User: An isoleucine on a target helix sits at the heart of this site, surrounded by hydrophobic side chains from a nanobody. The target is the antibiotic biosynthesis monooxygenase of Actinacidiphila oryziradicis.

Target sequence: MPMQFQPDFARAGLDATSAAARDTRAFAGSTGVRVIVDEKDPAHVIVVEQWETESHDAAYQAWRAGDGLPTDIIAMLARPATTTHFTVSLDL

Starting nanobody: EVKLVESGGGLVQPGGSLRLSCAASGSISSFNVMGWYRQTPGKQRDLVADIKSDGSTKYGDSVKGRFTISRDNTKNTVYLQMNSLKPEDTAVYYCYGYQLYFNVYWGQGTQVTVSS

Backbone model:
Amino acid sequence: MPMQFQPDFARAGLDATSAAARDTRAFAGSTGVRVIVDEKDPAHVIVVEQWETESHDAAYQAWRAGDGLPTDIIAMLARPATTTHFTVSLDL
Amino acid sequence: EVKLVESGGGLVQPGGSLRLSCAASGSISSFNVMGWYRQTPGKQRDLVADIKSDGSTKYGDSVKGRFTISRDNTKNTVYLQMNSLKPEDTAVYYCYGYQLYFNVYWGQGTQVTVSS
Repeated sequence: MPMQFQPDFARAGLDATSAAARDTRAFAGSTGVRVIVDEKDPAHVIVVEQWETESHDAAYQAWRAGDGLPTDIIAMLARPATTTHFTVSLDL
Repeated sequence: EVKLVESGGGLVQPGGSLRLSCAASGSISSFNVMGWYRQTPGKQRDLVADIKSDGSTKYGDSVKGRFTISRDNTKNTVYLQMNSLKPEDTAVYYCYGYQLYFNVYWGQGTQVTVSS
């Protein structure tokens, strides 16, 4: 999940993302969450989430569309954000 | 491609009313949440109101009791009724939509100015 924060809110955006990632990692079926920051742009943050099953991911996403809506993160975005799904090809 | 288009902004005197509209080019039923943020110069966007697909609503503290959000799925439109407007409500108002898997869309914004 790549995100671009408004320049003045890079630190606040990262802090809010980190807090949200802790909630994600505690969710049933979460097998890992990484928050990575672009070395050239501190307002450019990528979240990588790993899930045991698609059903676990779907339950988490339903929560995020309801009670878990990340309104503070959304408010700090500079641009639209979208998520891409991947399957692990090689795990070394 | 889904596009969100705001309308209904303008100049109004304090105590006046405006109704903002946000028309979606696709079905608004594809959005789990739709709503409005506003931005004043030099500040981040503040939540004004949102409405979920189940009809539940959320309001920012500074607008609670004065603003009402509603949706009309037959017209693919979300409305913001703004009453008892104050100069502090002066901002650009952005329509937003949230789909599952953190897909967030924004309109271009509409200016609301509250001044005597």

How do they meet?

Model: That isoleucine, target I74, touches binder Y98 and V104 in CDR3 and Y37 and W106 in the framework. Numbering runs sequentially along each chain, without an antibody scheme. Every structure and binding effect here is computed, not measured.

User: Take this nanobody as the parent sequence. In CDR3, Y101 lies against target Q61 and H85, while N103 touches target T82 and hydrogen-bonds to the T83 backbone. In what direction, if any, would Y101->Q/N103->V move binding?

Model: Downward, by prediction, and the mutant has no reliable placement. Losing the ring or the asparagine's hydrogen bond could be responsible.

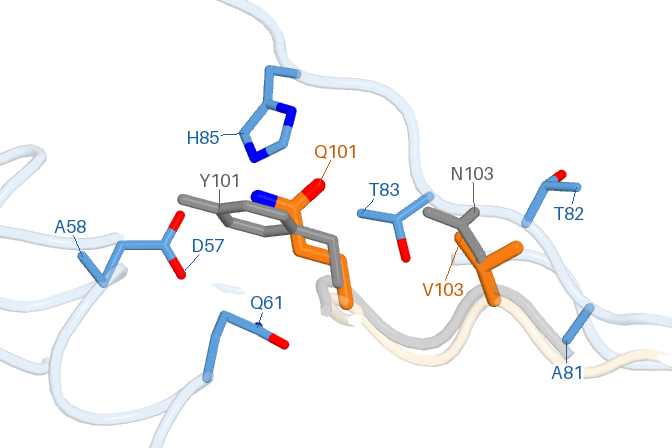
Y101->Q/N103->V near target Q61, T83 and H85, with old side chains gray, new ones orange and target residues blue. Each close-up shows one of several predicted models, with close polar atoms joined by dashes; a bond that most other predictions lack is treated as absent in the text.

User: Binder L100 touches target Q61, and F102 nestles among target M1, M3, P70, I73, L77 and A81. Does binding survive L100->N/Y101->L/F102->Y intact?

Model: No, it is predicted to weaken greatly, leaving the new contacts uncertain. A hydroxyl may suit F102's greasy pocket poorly, though either accompanying substitution could also matter.

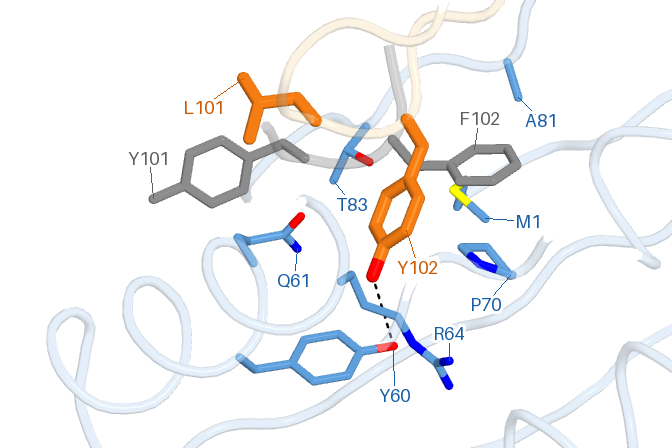
F102->Y and Y101->L with target M1, Q61, P70 and A81.

User: Y98 in CDR3 rests on target A65, L69 and I74. If Y98->D/Y101->K were the only difference from the parent sequence, would binding remain the same?

Model: No, computed binding falls steeply, and no trustworthy complex emerges. Both rings give way to charges, and aspartate seems ill suited to that nonpolar patch.

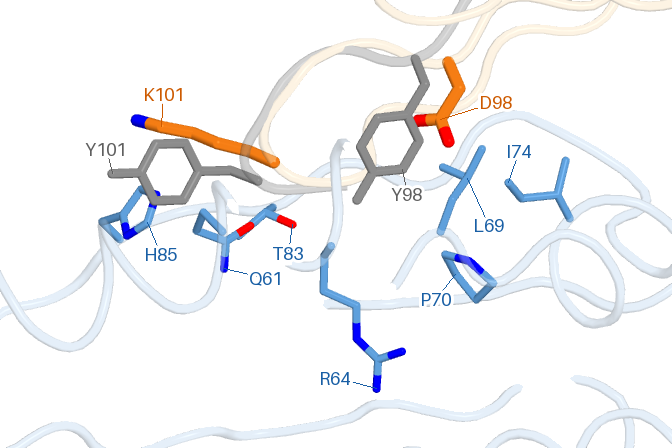
Y98->D/Y101->K with target Q61, L69, I74 and H85.

User: V33 in CDR1 touches target L69. Supposing the parent sequence acquires V33->R/Y101->F, which way would binding move?

Model: Probably nowhere; the prediction stays about flat, so neither is kept. R33 still touches target L69 and hydrogen-bonds to the A65 backbone, while binder Y37 loses its bond to target T71. F101 preserves the tyrosine's contacts, suggesting that the hydroxyl is dispensable.

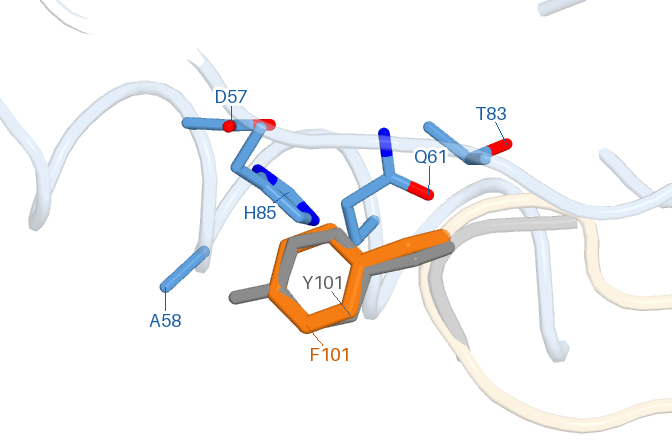
Y101->F beside target Q61, T83 and H85.

User: K52 in CDR2 leans on target G66. Describe how the K52->R/N103->Q mutant binds compared with the parent sequence.

Model: About equally in the model, so the parent sequence stands. R52 adds a hydrogen bond to the target G66 backbone, while Q103 loses the bond to target T83 and only grazes A81. Gain and loss may cancel.

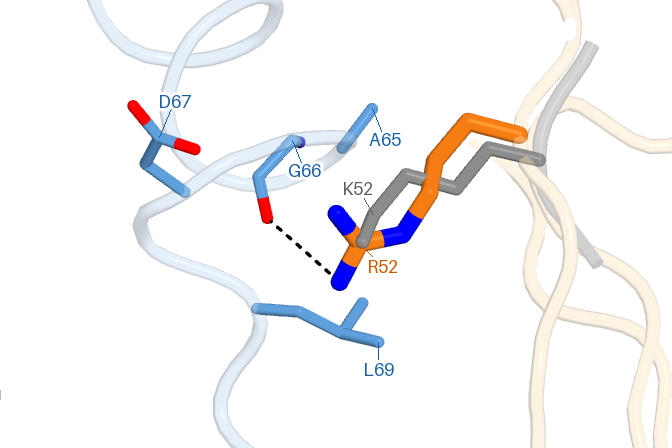
K52->R near target A65, G66 and D67.

User: Return to the binder tyrosines on target L69 and H85. In what direction, if any, would Y98->E/Y101->F move binding?

Model: Sharply downward, as computed, with no dependable bound arrangement. Since F101 is tolerated alongside R33, the likelier cause is glutamate replacing Y98's ring on a hydrophobic surface.

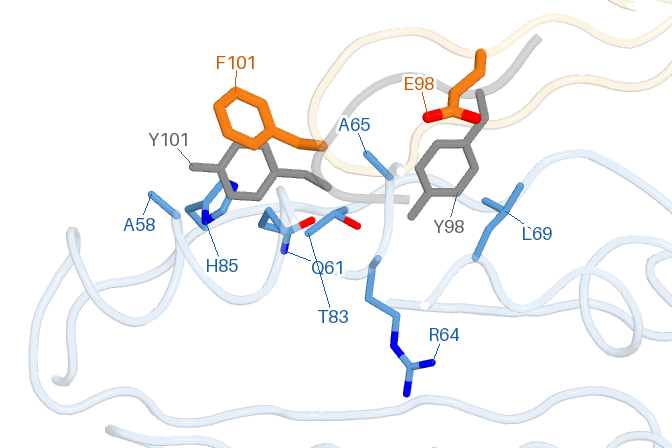
Y98->E/Y101->F with target Q61, A65, L69 and H85.

User: Does binding survive V33->Y/Y101->R, which also alters side chains facing target L69 and H85?

Model: No, it is expected to weaken severely, and the geometry is unresolved. Tyrosine might crowd position 33, or flexible arginine might be a poor replacement for the ring at 101.

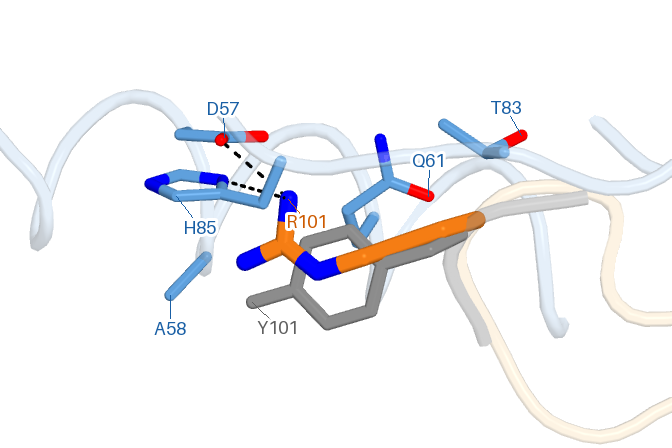
Y101->R near target D57, Q61 and H85.

User: Binder Y98 covers target L69, and F102 occupies the pocket by target M1. With Y98->F/F102->P as the only difference, would binding remain the same?

Model: No, a large decrease is predicted, without a credible docking position. Proline removes the pocket's aromatic ring and constrains the backbone, making it the stronger suspect, although Y98's lost hydroxyl may contribute.

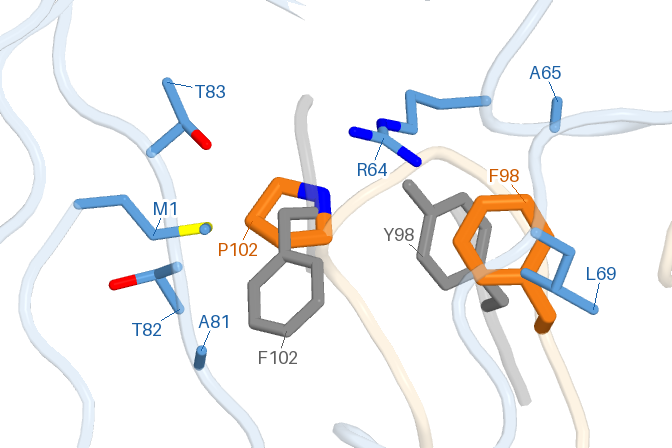
Y98->F/F102->P with target M1, R64, L69 and A81.

User: Y96, at the base of CDR3, only brushes target L69. If the parent sequence acquires Y96->M/Y101->H, which way would binding move?

Model: Upward by a wide predicted margin, and this mutant becomes the parent sequence. H101 keeps the backbone hydrogen bonds to target Q61 and T83 and adds a bond to H85, while binder F102 gains a backbone bond to target T83. M96 just grazes target I74. A compact polar ring plausibly suits the surroundings of 101, but the substitutions share the credit.

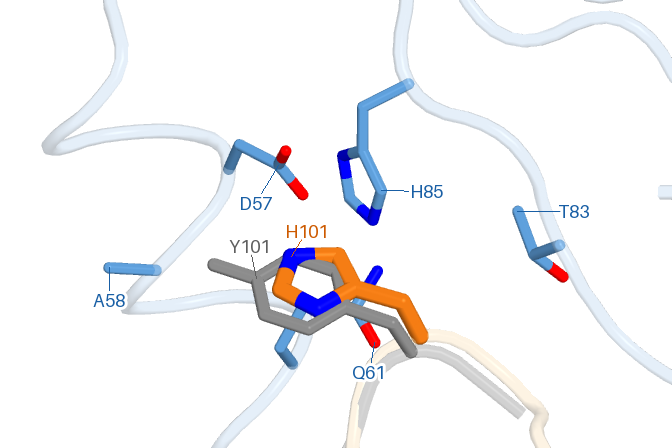
Y101->H beside target Q61, T83 and H85.

User: In CDR1, I28 makes no lasting contact and N32 touches target A65. Describe how the I28->T/N32->D mutant binds compared with the parent sequence.

Model: It is modelled to bind more tightly, and both substitutions carry forward. T28 stays off the target and D32 merely skims target A65, so the contacts don't explain the gain.

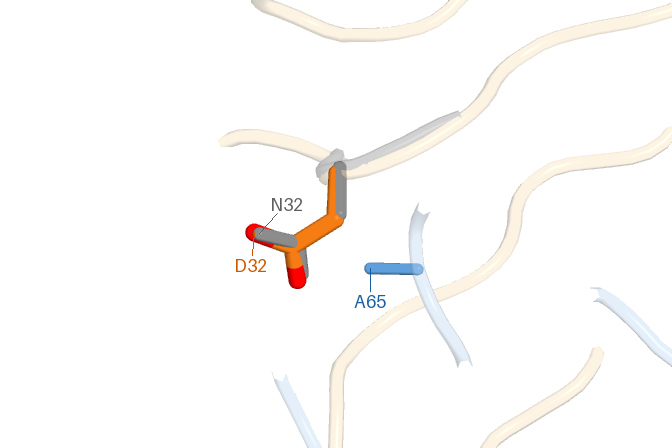
N32->D beside target A65.

User: Next to D32, binder V33 now touches target A65 and L69, and N103 still bonds to the target T83 backbone. In what direction, if any, would D32->N/V33->L/N103->R move binding?

Model: Far downward, by prediction, with the nanobody's placement in doubt. N32 restores a previously workable residue, so the bulkier side chains at 33 and 103 seem likelier to disrupt the fit.

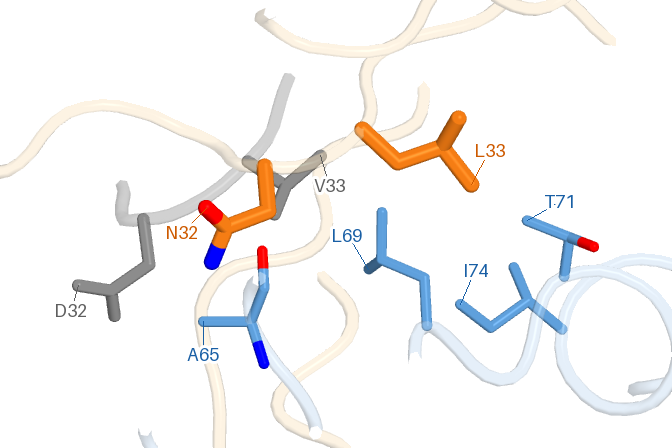
D32->N and V33->L near target A65 and L69.

User: Binder K52 touches target G66, its CDR2 neighbour S53 has no regular partner, and L100 meets target Q61. Does binding survive K52->M/S53->T/L100->P intact?

Model: No, computed binding weakens, and the mutant is set aside. M52 still touches target G66, while P100 scarcely reaches target Q61. That looser contact may cost something, or branched threonine may disturb CDR2.

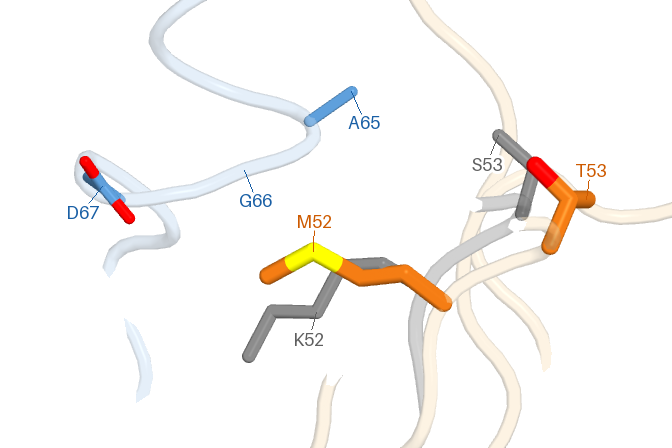
K52->M and S53->T near target A65, G66 and D67.

User: D50 in CDR2 lightly touches target L69 and T71. If D50->A/K52->M/L100->P were the only difference, would binding remain the same?

Model: No, it is predicted to increase, making this the parent sequence. A50 and M52 touch the target only lightly, P100 rests on target Q61, and binder Y37 regains its bond to the target T71 backbone. The preceding mutant also has M52 and P100, so the difference lies in gaining A50, keeping S53, or both. Removing a charge beside target L69 may make that surface easier to bury.

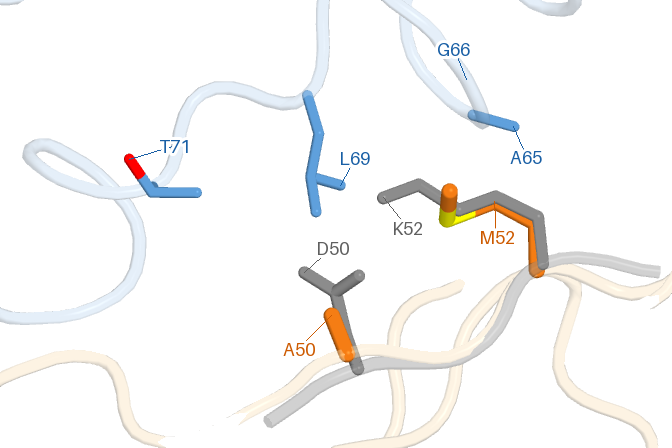
D50->A and K52->M with target G66, L69 and T71.

User: Binder Y98 now covers target L69, P70 and I74, and F102 contacts target M1, M3, R64, P70 and I73. Supposing the parent sequence acquires Y98->F/F102->K, which way would binding move?

Model: Steeply downward in the model. F98 retains the tyrosine's contacts, while K102 forms a salt bridge with target E49 and a hydrogen bond to Y60. These apparently fail to repay the lost hydrophobic packing, though F98 is never tested alone.

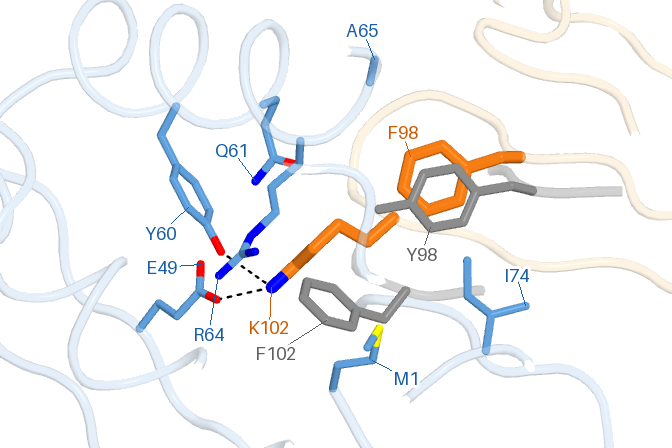
Y98->F/F102->K with target E49, Y60, R64 and I74.

User: Binder D32 touches target A65, V33 touches target A65 and L69, and N103 now meets target P80 and bonds to the A81 backbone. Describe how D32->M/V33->P/N103->D binds compared with the parent sequence.

Model: Far more weakly, as computed. P33 keeps valine's contacts, but M32 disengages and D103 loses the hydrogen bond. Aspartate cannot donate such a bond as asparagine can, which may contribute alongside the CDR1 changes.

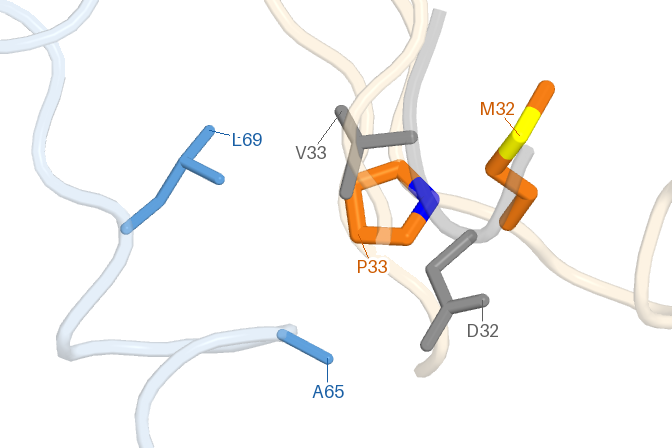
D32->M and V33->P near target A65 and L69.

User: Binder A50 skims target L69, and N103 holds target A81. In what direction, if any, would A50->S/N103->D move binding?

Model: Strongly downward, by prediction. S50 has no persistent contact, and D103 shifts to target T82 and the T83 backbone. The starting asparagine has those same partners, so contacts explain little. Burying a charge at 103 or a hydroxyl at 50 may be costly.

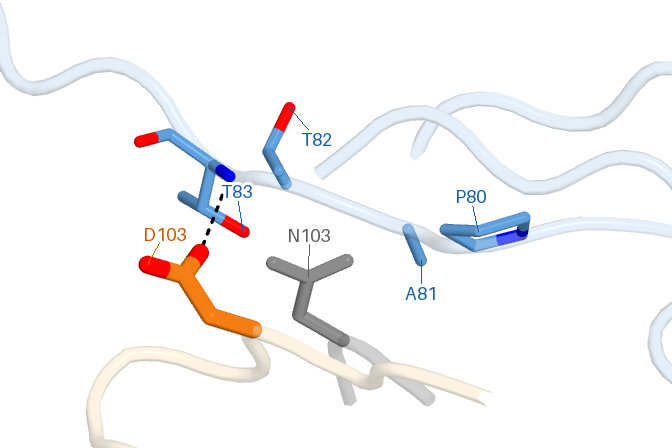
N103->D beside target P80, A81, T82 and T83.

User: With binder F102 in its pocket and N103 against target P80, does binding survive F102->S/N103->K intact?

Model: No, it is expected to weaken greatly. S102 reaches only target M1, and K103 just brushes target A81 and T83. A mostly empty pocket and a lost hydrogen bond are both plausible causes.

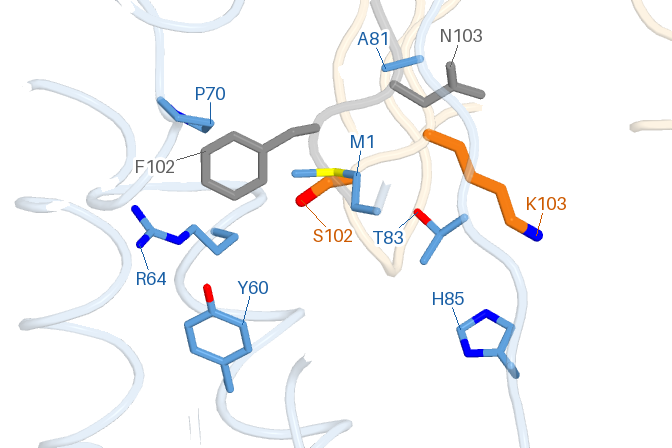
F102->S/N103->K with target M1, P70, A81 and T83.

User: Which design comes out best overall?

Model: The one carrying I28->T/N32->D/D50->A/K52->M/Y96->M/L100->P/Y101->H. It is predicted to bind far better than the starting nanobody, with a confidently modelled interface.

Final sequence: EVKLVESGGGLVQPGGSLRLSCAASGSTSSFDVMGWYRQTPGKQRDLVAAIMSDGSTKYGDSVKGRFTISRDNTKNTVYLQMNSLKPEDTAVYYCMGYQPHFNVYWGQGTQVTVSS

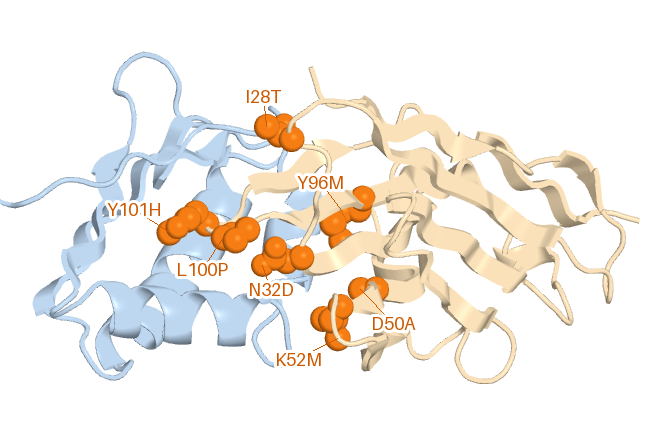
The whole final complex, with the target pale blue, the binder pale orange and side chains that differ from the start as orange spheres.

User: What does this target want from a binder?

Model: The predictions favor a hydrophobic centre built largely from CDR3. Binder F102 fills the pocket lined by target M1, M3, P70 and I73, Y98 covers target L69 and I74, and Y37, M96, V104 and W106 gather around that isoleucine. Beside this centre they favor neutral hydrogen-bonding side chains: histidine at binder 101, facing target Q61 and T83, and asparagine at 103, along the target backbone. Alanine appears to suit binder 50, in company with M52 and P100, while T28 and D32 help as a pair for unclear reasons.

The predictions argue against acids at binder 98, charges at 103, losing the ring at 101, and replacing F102, even with a residue that gains a salt bridge. Every mutant combines substitutions, so each preference for a single position remains an inference.